Mutating an antibody against a DUF2508 family protein

The target is a DUF2508 family protein from Eubacteriales, or possibly one domain of it. Its site is almost entirely helical and mixes nonpolar side chains with charged ones. The binder is an antibody Fv, with heavy and light chains each numbered sequentially rather than by an antibody scheme. All structures and binding outcomes here are computed, and none has been measured.

Target sequence: MKIKDAAPVQDSRKQQLLEDIARTKSALDRAYSNFENVIDPDLIDSSIYELQSIQMRYRFLLRQASLLEESS

Starting design: VH: QVQLLESGGKLVKPGGSLRLSCAASGFRFSYTGMIWIRQAPGKGLEWISYINSDGSTTIYADSLMGRFTISRDNAKNSLYLQMNSLRTEDTAVYYCARLDGLDAKGFGTLGGLEHWGQGTLVTVSS VL: DIVMTQSPLSLPVTPGEPASISCRSSQSPSNSEASLYKEWYLQKPGQSPQLLIYLISLRASGVPDRFSGSGSGTDFTLKISRVEAEDAGVYYCMQRLEDSATFGGGTKVEIK

Backbone model:
């Protein structure tokens, strides 16, 4: 479906998603650095859970971005 | 710091075999997927193979026709590429690269390829 | 299977001028997420490739903001707003799927 004035709304939502993905990638990079430096087995496990949580948010945002590509 | 170092490239005759290694350090190798990419002299980049973090899943480019085998030894932080029935068109610099993300499920999981080795040259010539 | 076509193959550029490199995939991905897995790499002489852009338009860490990516469907583009001497090298586009990756043939950017 094409709506003549939908582009500004789609552009704003797409821009917000891109910013959220970039922030989530930065958080992932920091969590990876922590994961690579911890030694205690409990802290290693904690870091894995943190990484998994951030990766799930990254994947969610990616799905939202792909839905916007489909609607355009 | 993430470091990847390929080794084992040398001159071999057509029909020969060669095993490449990629030594990993500065990250928890056993939690990441790994790939091999090659580049023939003066040519572009070509993906070759993928292996997931525990080695249970491997994927190969169709162009290899079953001649190469990717493997890993997580206890030694090492990735391998066994190349058999070598042909002159296999002449290339071979790079290893790390996929980002835990439990990598192929190429489409996270980010791009941020970490590459320096490459090792394989020359197949009579 | 999928062929990635880059143009131009060679791009001489005067320092300070813009540059644009395009990439076209031979087929649309059947998966909507796969349409987002498009990347740009720079290989400087004597070096390994380095990631510039992922997810079509996001810059990798440390990549200057003069690099930008855009695209949709089968077409995507890398632009450099003002080329610098350090930007010389071969640029590769790439499309990844869950079980494969395909690089473009490369664009050699030379500083004149």
């Amino acid at each position: 479906m094409k709506i003549k004035d939908a582009a500004p709304v789609q552009d704003s939502r797409k821009q917000q998603l891109l910013e959220d993905i970039a922030r989530t990638k930065s958080a992932l990079d920091r969590a990876y650095s922590n994961f690579e430096n911890v030694i205690d087995p409990d802290l290693i496990d904690s870091s894995i859970y943190e990484l998994q949580s951030i990766q799930m948010r990254y994947r969610f945002l990616l799905r939202q971005a792909s839905l916007l590509e489909e609607s355009s | 710091q993430v470091q990847l170092l390929e080794s084992g490239g040398k001159l071999v005759k057509p029909g020969g075999s060669l095993r490449l290694s990629c030594a990993a350090s500065g990250f928890r190798f056993s939690y990441t997927g790994m790939i091999w990419i090659r580049q023939a002299p003066g040519k572009g980049l070509e993906w070759i193979s993928y292996i997931n973090s525990d080695g249970s899943t491997t994927i190969y480019a169709d162009s290899l026709m079953g001649r190469f085998t990717i493997s890993r030894d997580n206890a030694k932080n090492s990735l391998y590429l066994q190349m058999n029935s070598l042909r002159t068109e296999d002449t290339a610099v071979y790079y290893c690269a790390r996929l980002d993300g835990l439990d990598a499920k192929g190429f489409g999981t996270l980010g791009g390829l941020e970490h590459w080795g320096q490459g090792t040259l394989v020359t197949v010539s009579s | 299977d999928i062929v990635m076509t880059q143009s131009p193959l060679s791009l001489p550029v005067t320092p300070g001028e813009p540059a644009s490199i395009s990439c076209r995939s031979s087929q649309s991905p059947s998966n909507s997420e796969a349409s987002l897995y498009k990347e740009w790499y720079l290989q400087k002489p004597g070096q390994s490739p380095q990631l510039l852009i992922y997810l079509i338009s996001l810059r990798a860490s440390g990549v200057p903001d003069r690099f930008s990516g855009s695209g949709s469907g089968t077409d995507f583009t890398l632009k450099i707003s003002r080329v610098e001497a350090e930007d010389a090298g071969v640029y590769y586009c790439m499309q990844r799927l869950e079980d494969s990756a395909t690089f473009g043939g490369g664009t050699k950017v030379e500083i004149k």

Q: The first trial combines heavy Phe27Tyr, heavy Leu102His and light Ser32Tyr. Phe27 rests against target Glu36, and Ser32 hydrogen-bonds to target Glu70. Leu102, in CDR-H3, contacts target Phe35, Ile48 and Leu51, with a backbone hydrogen bond to Gln55. What happens to the interaction?

A: It is predicted to loosen greatly, and no reliable binding pose emerges. A polar histidine may suit that nonpolar patch poorly, though any of the three mutations could be responsible.

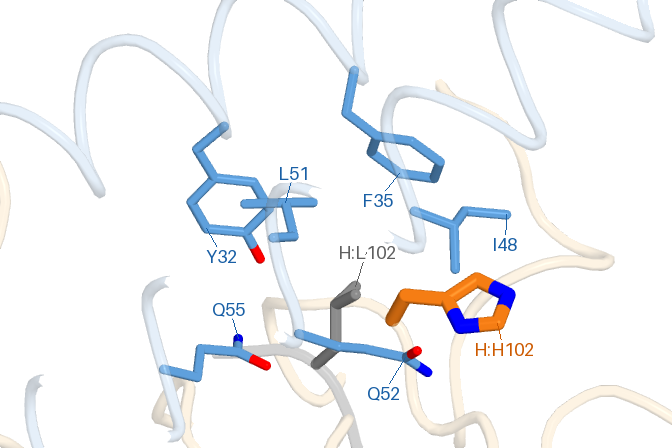
Heavy Leu102His near target Phe35, Ile48, Leu51 and Gln55, with the old side chain gray, the new one orange and target residues blue. Each close-up shows one of several predicted models, with close polar atoms joined by dashes; a bond that most other predictions lack is treated as absent in the text.

Q: Light Leu55, in CDR-L2, lies against target Leu62. Will Leu55Ile let the binder engage more strongly?

A: Yes, more strongly in the prediction, and this becomes the best design so far. Ile55 keeps the Leu62 contact, while light Leu58 gains one with target Ala22. Branching closer to the backbone may seat the loop better without changing its nonpolar character.

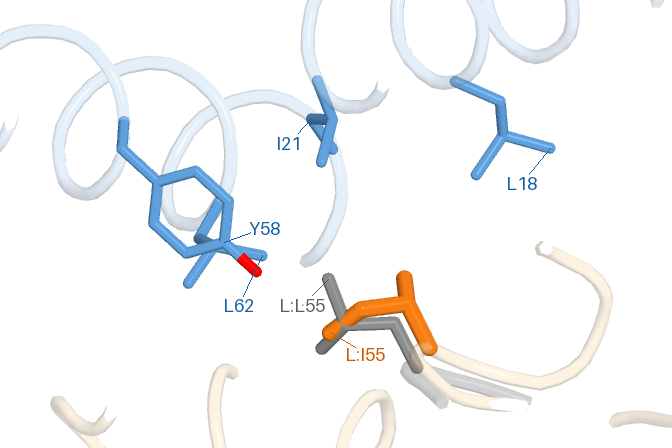
Light Leu55Ile with target Leu18, Ile21, Tyr58 and Leu62.

Q: Heavy Asp100, in CDR-H3, forms a salt bridge with target Lys25. With Asp100Lys, does binding go up, down or stay flat?

A: Far down, as modelled. Lys100 only grazes target Tyr32, the pose shifts, and heavy Glu114 loses its own bridge to Lys25. A new bridge from light Glu33 to target Arg59 does not compensate. Putting a positive charge near Lys25 probably turns attraction into repulsion.

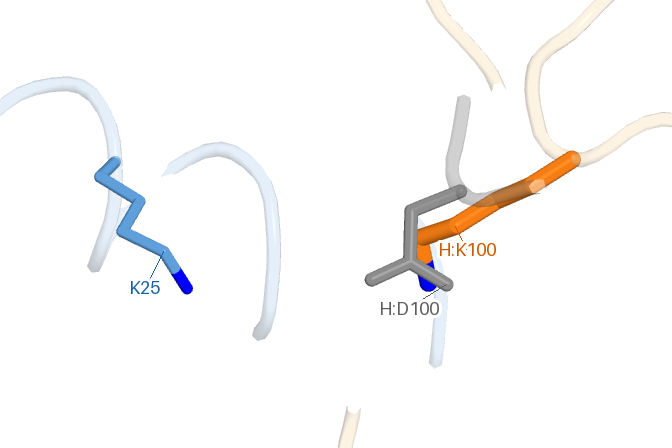
Heavy Asp100Lys with target Lys25.

Q: Heavy Arg98, at the base of CDR-H3, bridges to target Glu36 in the starting design but now only brushes it. What does Arg98His do to the interaction?

A: The computed interaction loosens sharply. His98 just reaches target Tyr32, and heavy Leu110 loses contact with target Tyr58. So faint an original contact hardly explains the drop; arginine may help support the loop.

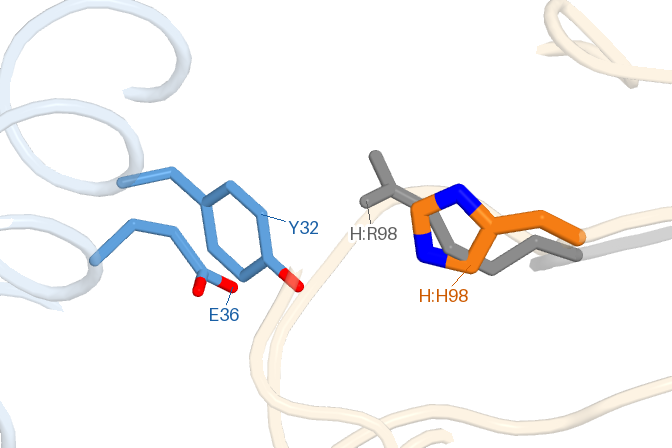
Heavy Arg98His with target Tyr32 and Glu36.

Q: Next come heavy Gly26Pro, Thr32Asn and Gly108Gln. In CDR-H1, Gly26 skims target Glu36 and Thr32 skims target Tyr32, while Gly108 in CDR-H3 has no lasting contact. Will the binder engage more strongly?

A: Yes, it is predicted to, and all three are carried forward. Asn32 hydrogen-bonds to target Tyr32, whereas Pro26 and Gln108 make no consistent contact. The new bond is a plausible contributor, but the trial cannot separate it from effects on loop shape.

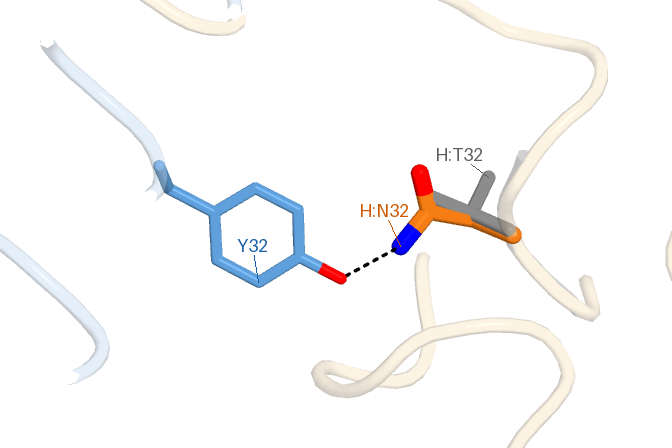
Heavy Thr32Asn with target Tyr32.

Q: Light Tyr54, a framework residue beside CDR-L2, leans on target Lys25. Is binding up, down or flat with Tyr54Asp?

A: Down by a lot, in the prediction. Asp54 hardly reaches Lys25, and heavy Gly111 loses its backbone hydrogen bond to target Tyr58. Despite its complementary charge, aspartate probably cannot replace the broad surface a ring offers to lysine's hydrocarbon stem.

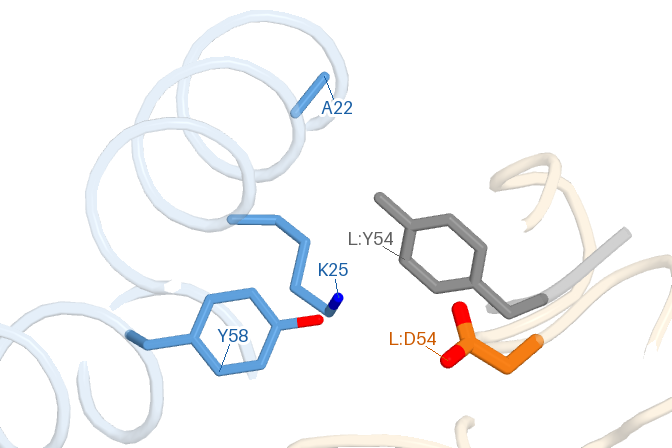
Light Tyr54Asp with target Ala22, Lys25 and Tyr58.

Q: This trial joins heavy Leu102Gln with light Glu33Trp and Ile55Gly. Leu102 contacts target Ile48, Leu51 and Gln55, Glu33 lightly touches target Arg59, Leu62, Arg63 and Ser66, and Ile55 meets Leu62. How does the interaction respond?

A: It is expected to loosen severely, with no trustworthy pose to inspect. Two nonpolar contact residues are replaced and a bulky ring is added, so the cause remains open.

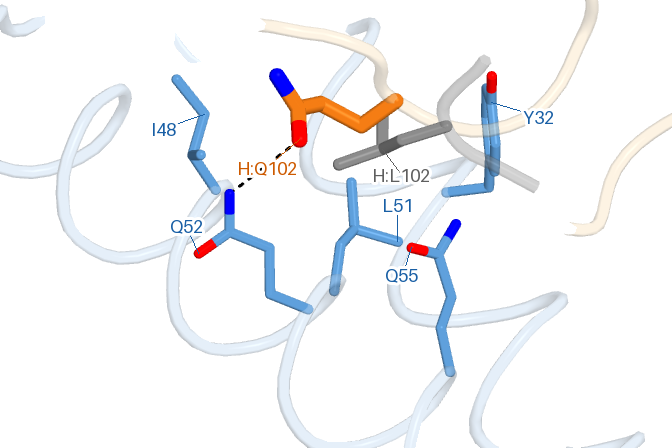
Heavy Leu102Gln with target Ile48, Leu51 and Gln55.

Q: Light Ser35, in CDR-L1, has no regular contact with the target. Will Ser35Lys make the binder engage more strongly?

A: No, about as strongly by computation, and the mutation is not kept. Lys35 finds no stable partner either, which probably explains why the added charge matters so little.

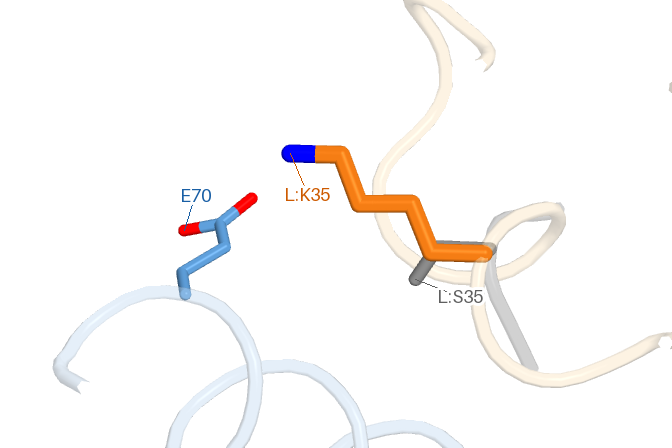
Light Ser35Lys with target Glu70.

Q: Now heavy Glu114Ala accompanies light Leu36Tyr and Tyr54Phe. Glu114 bridges to target Lys25 while sitting near the like-charged Asp29. Leu36 contacts target Leu62, Ala65, Ser66 and Glu69, and Tyr54 lies against Lys25. Up, down or flat?

A: Predicted binding goes far down. Ala114 loses the bridge, Tyr36 keeps only Leu62 and Ser66, and Phe54 still meets Lys25. The hydrogen bonds from heavy Gly111 to target Tyr58 and light Ser32 to target Glu70 also vanish. Several losses may add up.

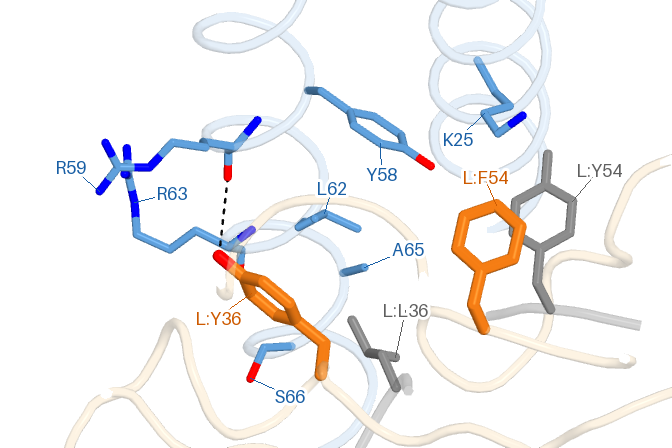
Light Leu36Tyr and Tyr54Phe with target Lys25, Leu62, Ala65 and Ser66.

Q: Consider heavy Asn32Thr, Leu102Pro and Gly106Phe. Asn32 hydrogen-bonds to target Tyr32, Leu102 contacts target Ile48, Leu51 and Gln55, and Gly106 has no steady partner. What do these do to the interaction?

A: They loosen it greatly in the model. Thr32 touches Tyr32 without the hydrogen bond, Pro102 retains only Leu51, and Phe106 makes no lasting contact. Proline has no backbone NH and restricts loop shape, which could account for the lost bond to Gln55, though its share of the decline is unknown.

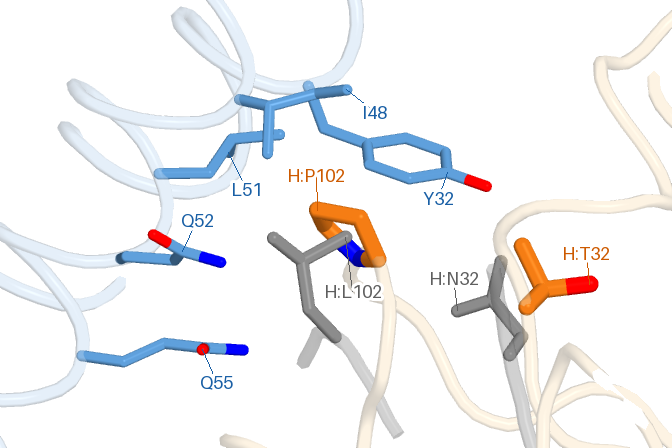
Heavy Leu102Pro and Asn32Thr with target Tyr32, Ile48, Leu51 and Gln55.

Q: Heavy Ala104Ser and Gly106Phe in CDR-H3 come with light Arg96Ile in CDR-L3. None of the original residues consistently touches the target. Will the binder engage more strongly?

A: Yes, the prediction is stronger engagement, and all three join the best design so far. The new residues make no steady contacts either, so contacts do not explain the gain. It does suggest that Gly106Phe was not the main problem in the previous trial.

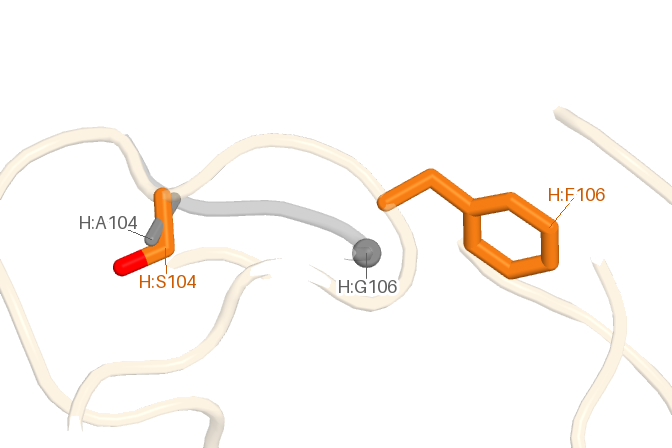
Heavy Ala104Ser and Gly106Phe, with no target residue close enough to draw.

Q: Heavy Arg28, in CDR-H1, hydrogen-bonds to the backbone of target Phe35 and Val38 and rests on Phe35 and Ile44. Light Leu36 covers target Leu62, Ala65, Ser66 and Glu69, and light Tyr54 meets target Lys25. With heavy Arg28His, light Leu36His and light Tyr54Leu, is binding up, down or flat?

A: Sharply down, as computed. His28 preserves arginine's contacts, His36 loses Glu69 but hydrogen-bonds to Ser66, and Leu54 still touches Lys25. However, heavy Asp100 loses its Lys25 bridge and heavy Gly111 its bond to target Tyr58. The trouble may lie in this disturbance of CDR-H3.

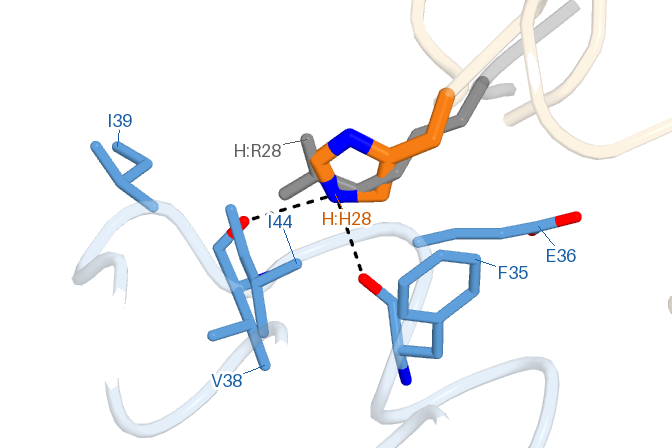
Heavy Arg28His with target Phe35, Glu36, Val38 and Ile44.

Q: With heavy Arg28 still reaching target Phe35, Val38 and Ile44, what does Arg28Asn alone do to the interaction?

A: It loosens the predicted interaction. Asn28 keeps the Phe35 contact and backbone bond but loses Val38 and Ile44. Heavy Leu102 also leaves Phe35, although it and heavy Gly101 gain backbone bonds to target Tyr32. Asparagine seems too small to span the patch.

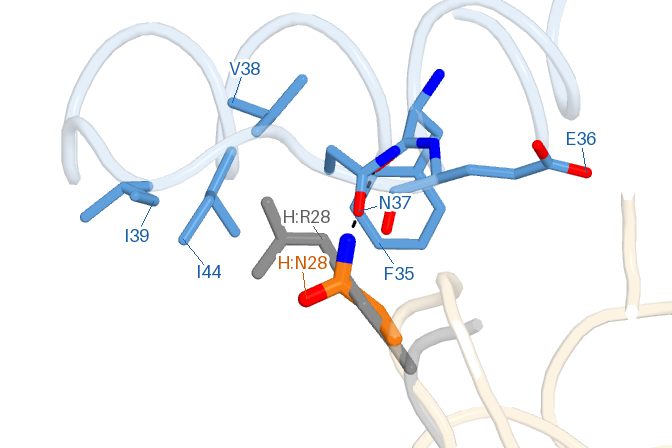
Heavy Arg28Asn with target Phe35, Val38 and Ile44.

Q: This trial combines heavy Gln108Glu, heavy Glu114Gln and light Ile55Leu. Gln108 has no stable contact, Glu114 bridges to target Lys25 near Asp29, and Ile55 touches target Leu62. Will the binder engage more strongly?

A: No, modelled engagement is about the same, and the set is not kept. Glu108 gains a salt bridge to target Arg59, while Gln114 only brushes Lys25. Leu55 holds Leu62, but light Leu58 loses target Ala22, reversing the earlier gain. These changes may cancel out.

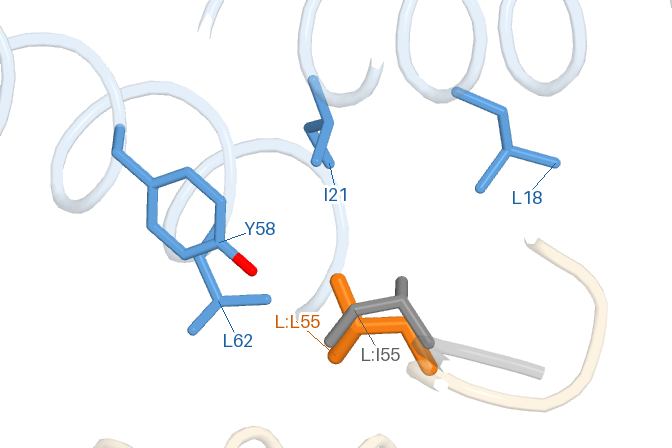
Light Ile55Leu with target Leu18, Ile21, Tyr58 and Leu62.

Q: Light Ile55 sits against target Leu62. Does Ile55Phe send binding up, down or leave it flat?

A: Far down, by prediction. Phe55 touches target Ile21 as well as Leu62, but heavy Asp100 loses its bridge to target Lys25, and the backbone bond to target Tyr58 passes from heavy Gly111 to Leu110. The ring is probably too bulky for a spot that accommodates isoleucine or leucine.

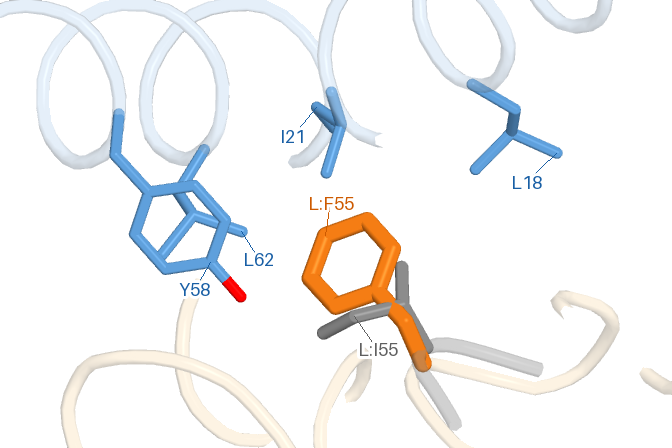
Light Ile55Phe with target Leu18, Ile21, Tyr58 and Leu62.

Q: Heavy Arg28 bonds to the backbone of target Phe35 and Val38 and touches Ile44. What does Arg28Ser do to the interaction?

A: It is expected to loosen it. Ser28 touches only Phe35 and makes neither hydrogen bond. The surrounding contacts rearrange much as with asparagine, again suggesting that a small side chain lacks the reach.

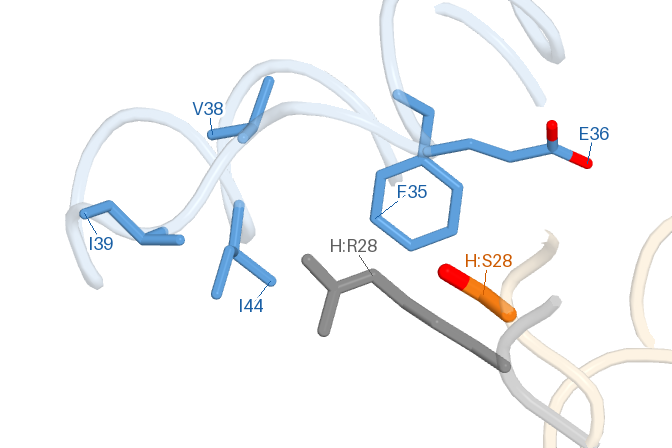
Heavy Arg28Ser with target Phe35, Val38 and Ile44.

Q: Here heavy Arg98Ser and Gln108His come with light Leu36Phe. Arg98 grazes target Tyr32 and Glu36, Gln108 has no regular contact, and Leu36 covers target Leu62, Ala65, Ser66 and Glu69. Will the binder engage more strongly?

A: No, much less strongly in the model. Ser98 has no lasting contact, His108 skims target Arg59, and Phe36 keeps all of leucine's partners. Heavy Leu102 loses target Phe35. Given the Arg98His result, losing arginine is a reasonable suspect, though it is not isolated here.

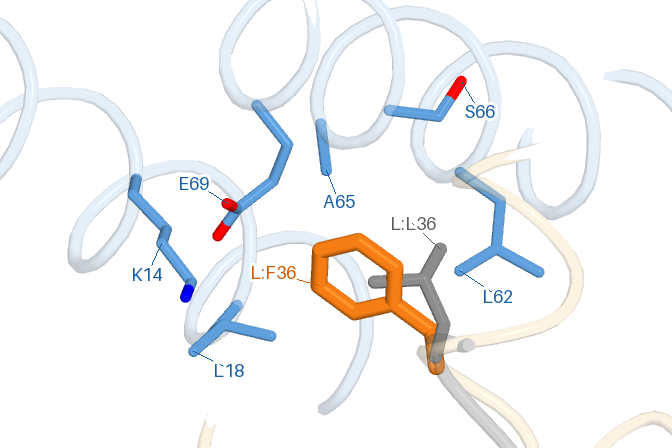
Light Leu36Phe with target Leu62, Ala65, Ser66 and Glu69.

The best design overall comes from the eleventh trial. It carries heavy Gly26Pro, Thr32Asn, Ala104Ser, Gly106Phe and Gly108Gln, plus light Leu55Ile and Arg96Ile. Its interface is modelled with confidence, and it is predicted to bind far better than the starting design.

Final design: VH: QVQLLESGGKLVKPGGSLRLSCAASPFRFSYNGMIWIRQAPGKGLEWISYINSDGSTTIYADSLMGRFTISRDNAKNSLYLQMNSLRTEDTAVYYCARLDGLDSKFFQTLGGLEHWGQGTLVTVSS VL: DIVMTQSPLSLPVTPGEPASISCRSSQSPSNSEASLYKEWYLQKPGQSPQLLIYIISLRASGVPDRFSGSGSGTDFTLKISRVEAEDAGVYYCMQILEDSATFGGGTKVEIK

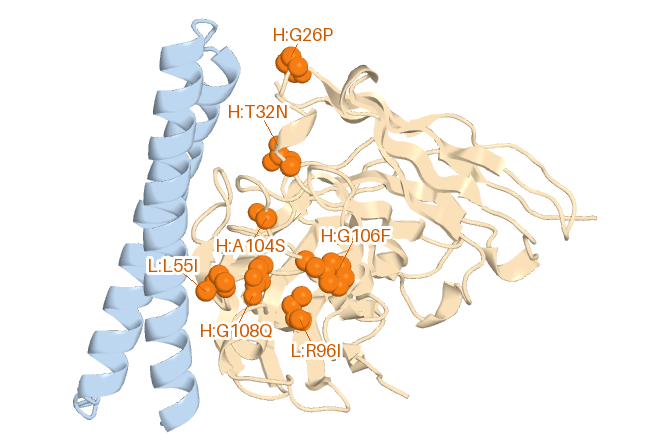
The final complex, with the target pale blue, the binder pale orange and side chains that differ from the start as orange spheres.

For this target, the predictions favor nonpolar side chains of moderate size along the helices. Heavy Leu102 and Tyr31 cover the patch around target Phe35 and Ile48, and heavy Leu110 meets target Leu28, Gln55 and Tyr58. Light Ile55 and Leu36 share target Leu62, while light Leu58 covers target Leu18, Ile21 and Ala22. Leucine is the safest choice at heavy 102 and light 36, although alternatives were tried only in combinations.

Around target Lys25, the predictions favor acidic heavy Asp100 and the ring of light Tyr54, with heavy Glu114 adding a bridge that appears more negotiable. They also favor arginine at heavy 28 for reaching the target backbone, arginine at heavy 98 and, less certainly, asparagine at heavy 32 for bonding to target Tyr32. They argue against lysine at heavy 100, aspartate at light 54, a bulky ring at light 55 and small side chains at heavy 28. An added contact is of little predicted value when the contacts of CDR-H3 are disturbed along the way.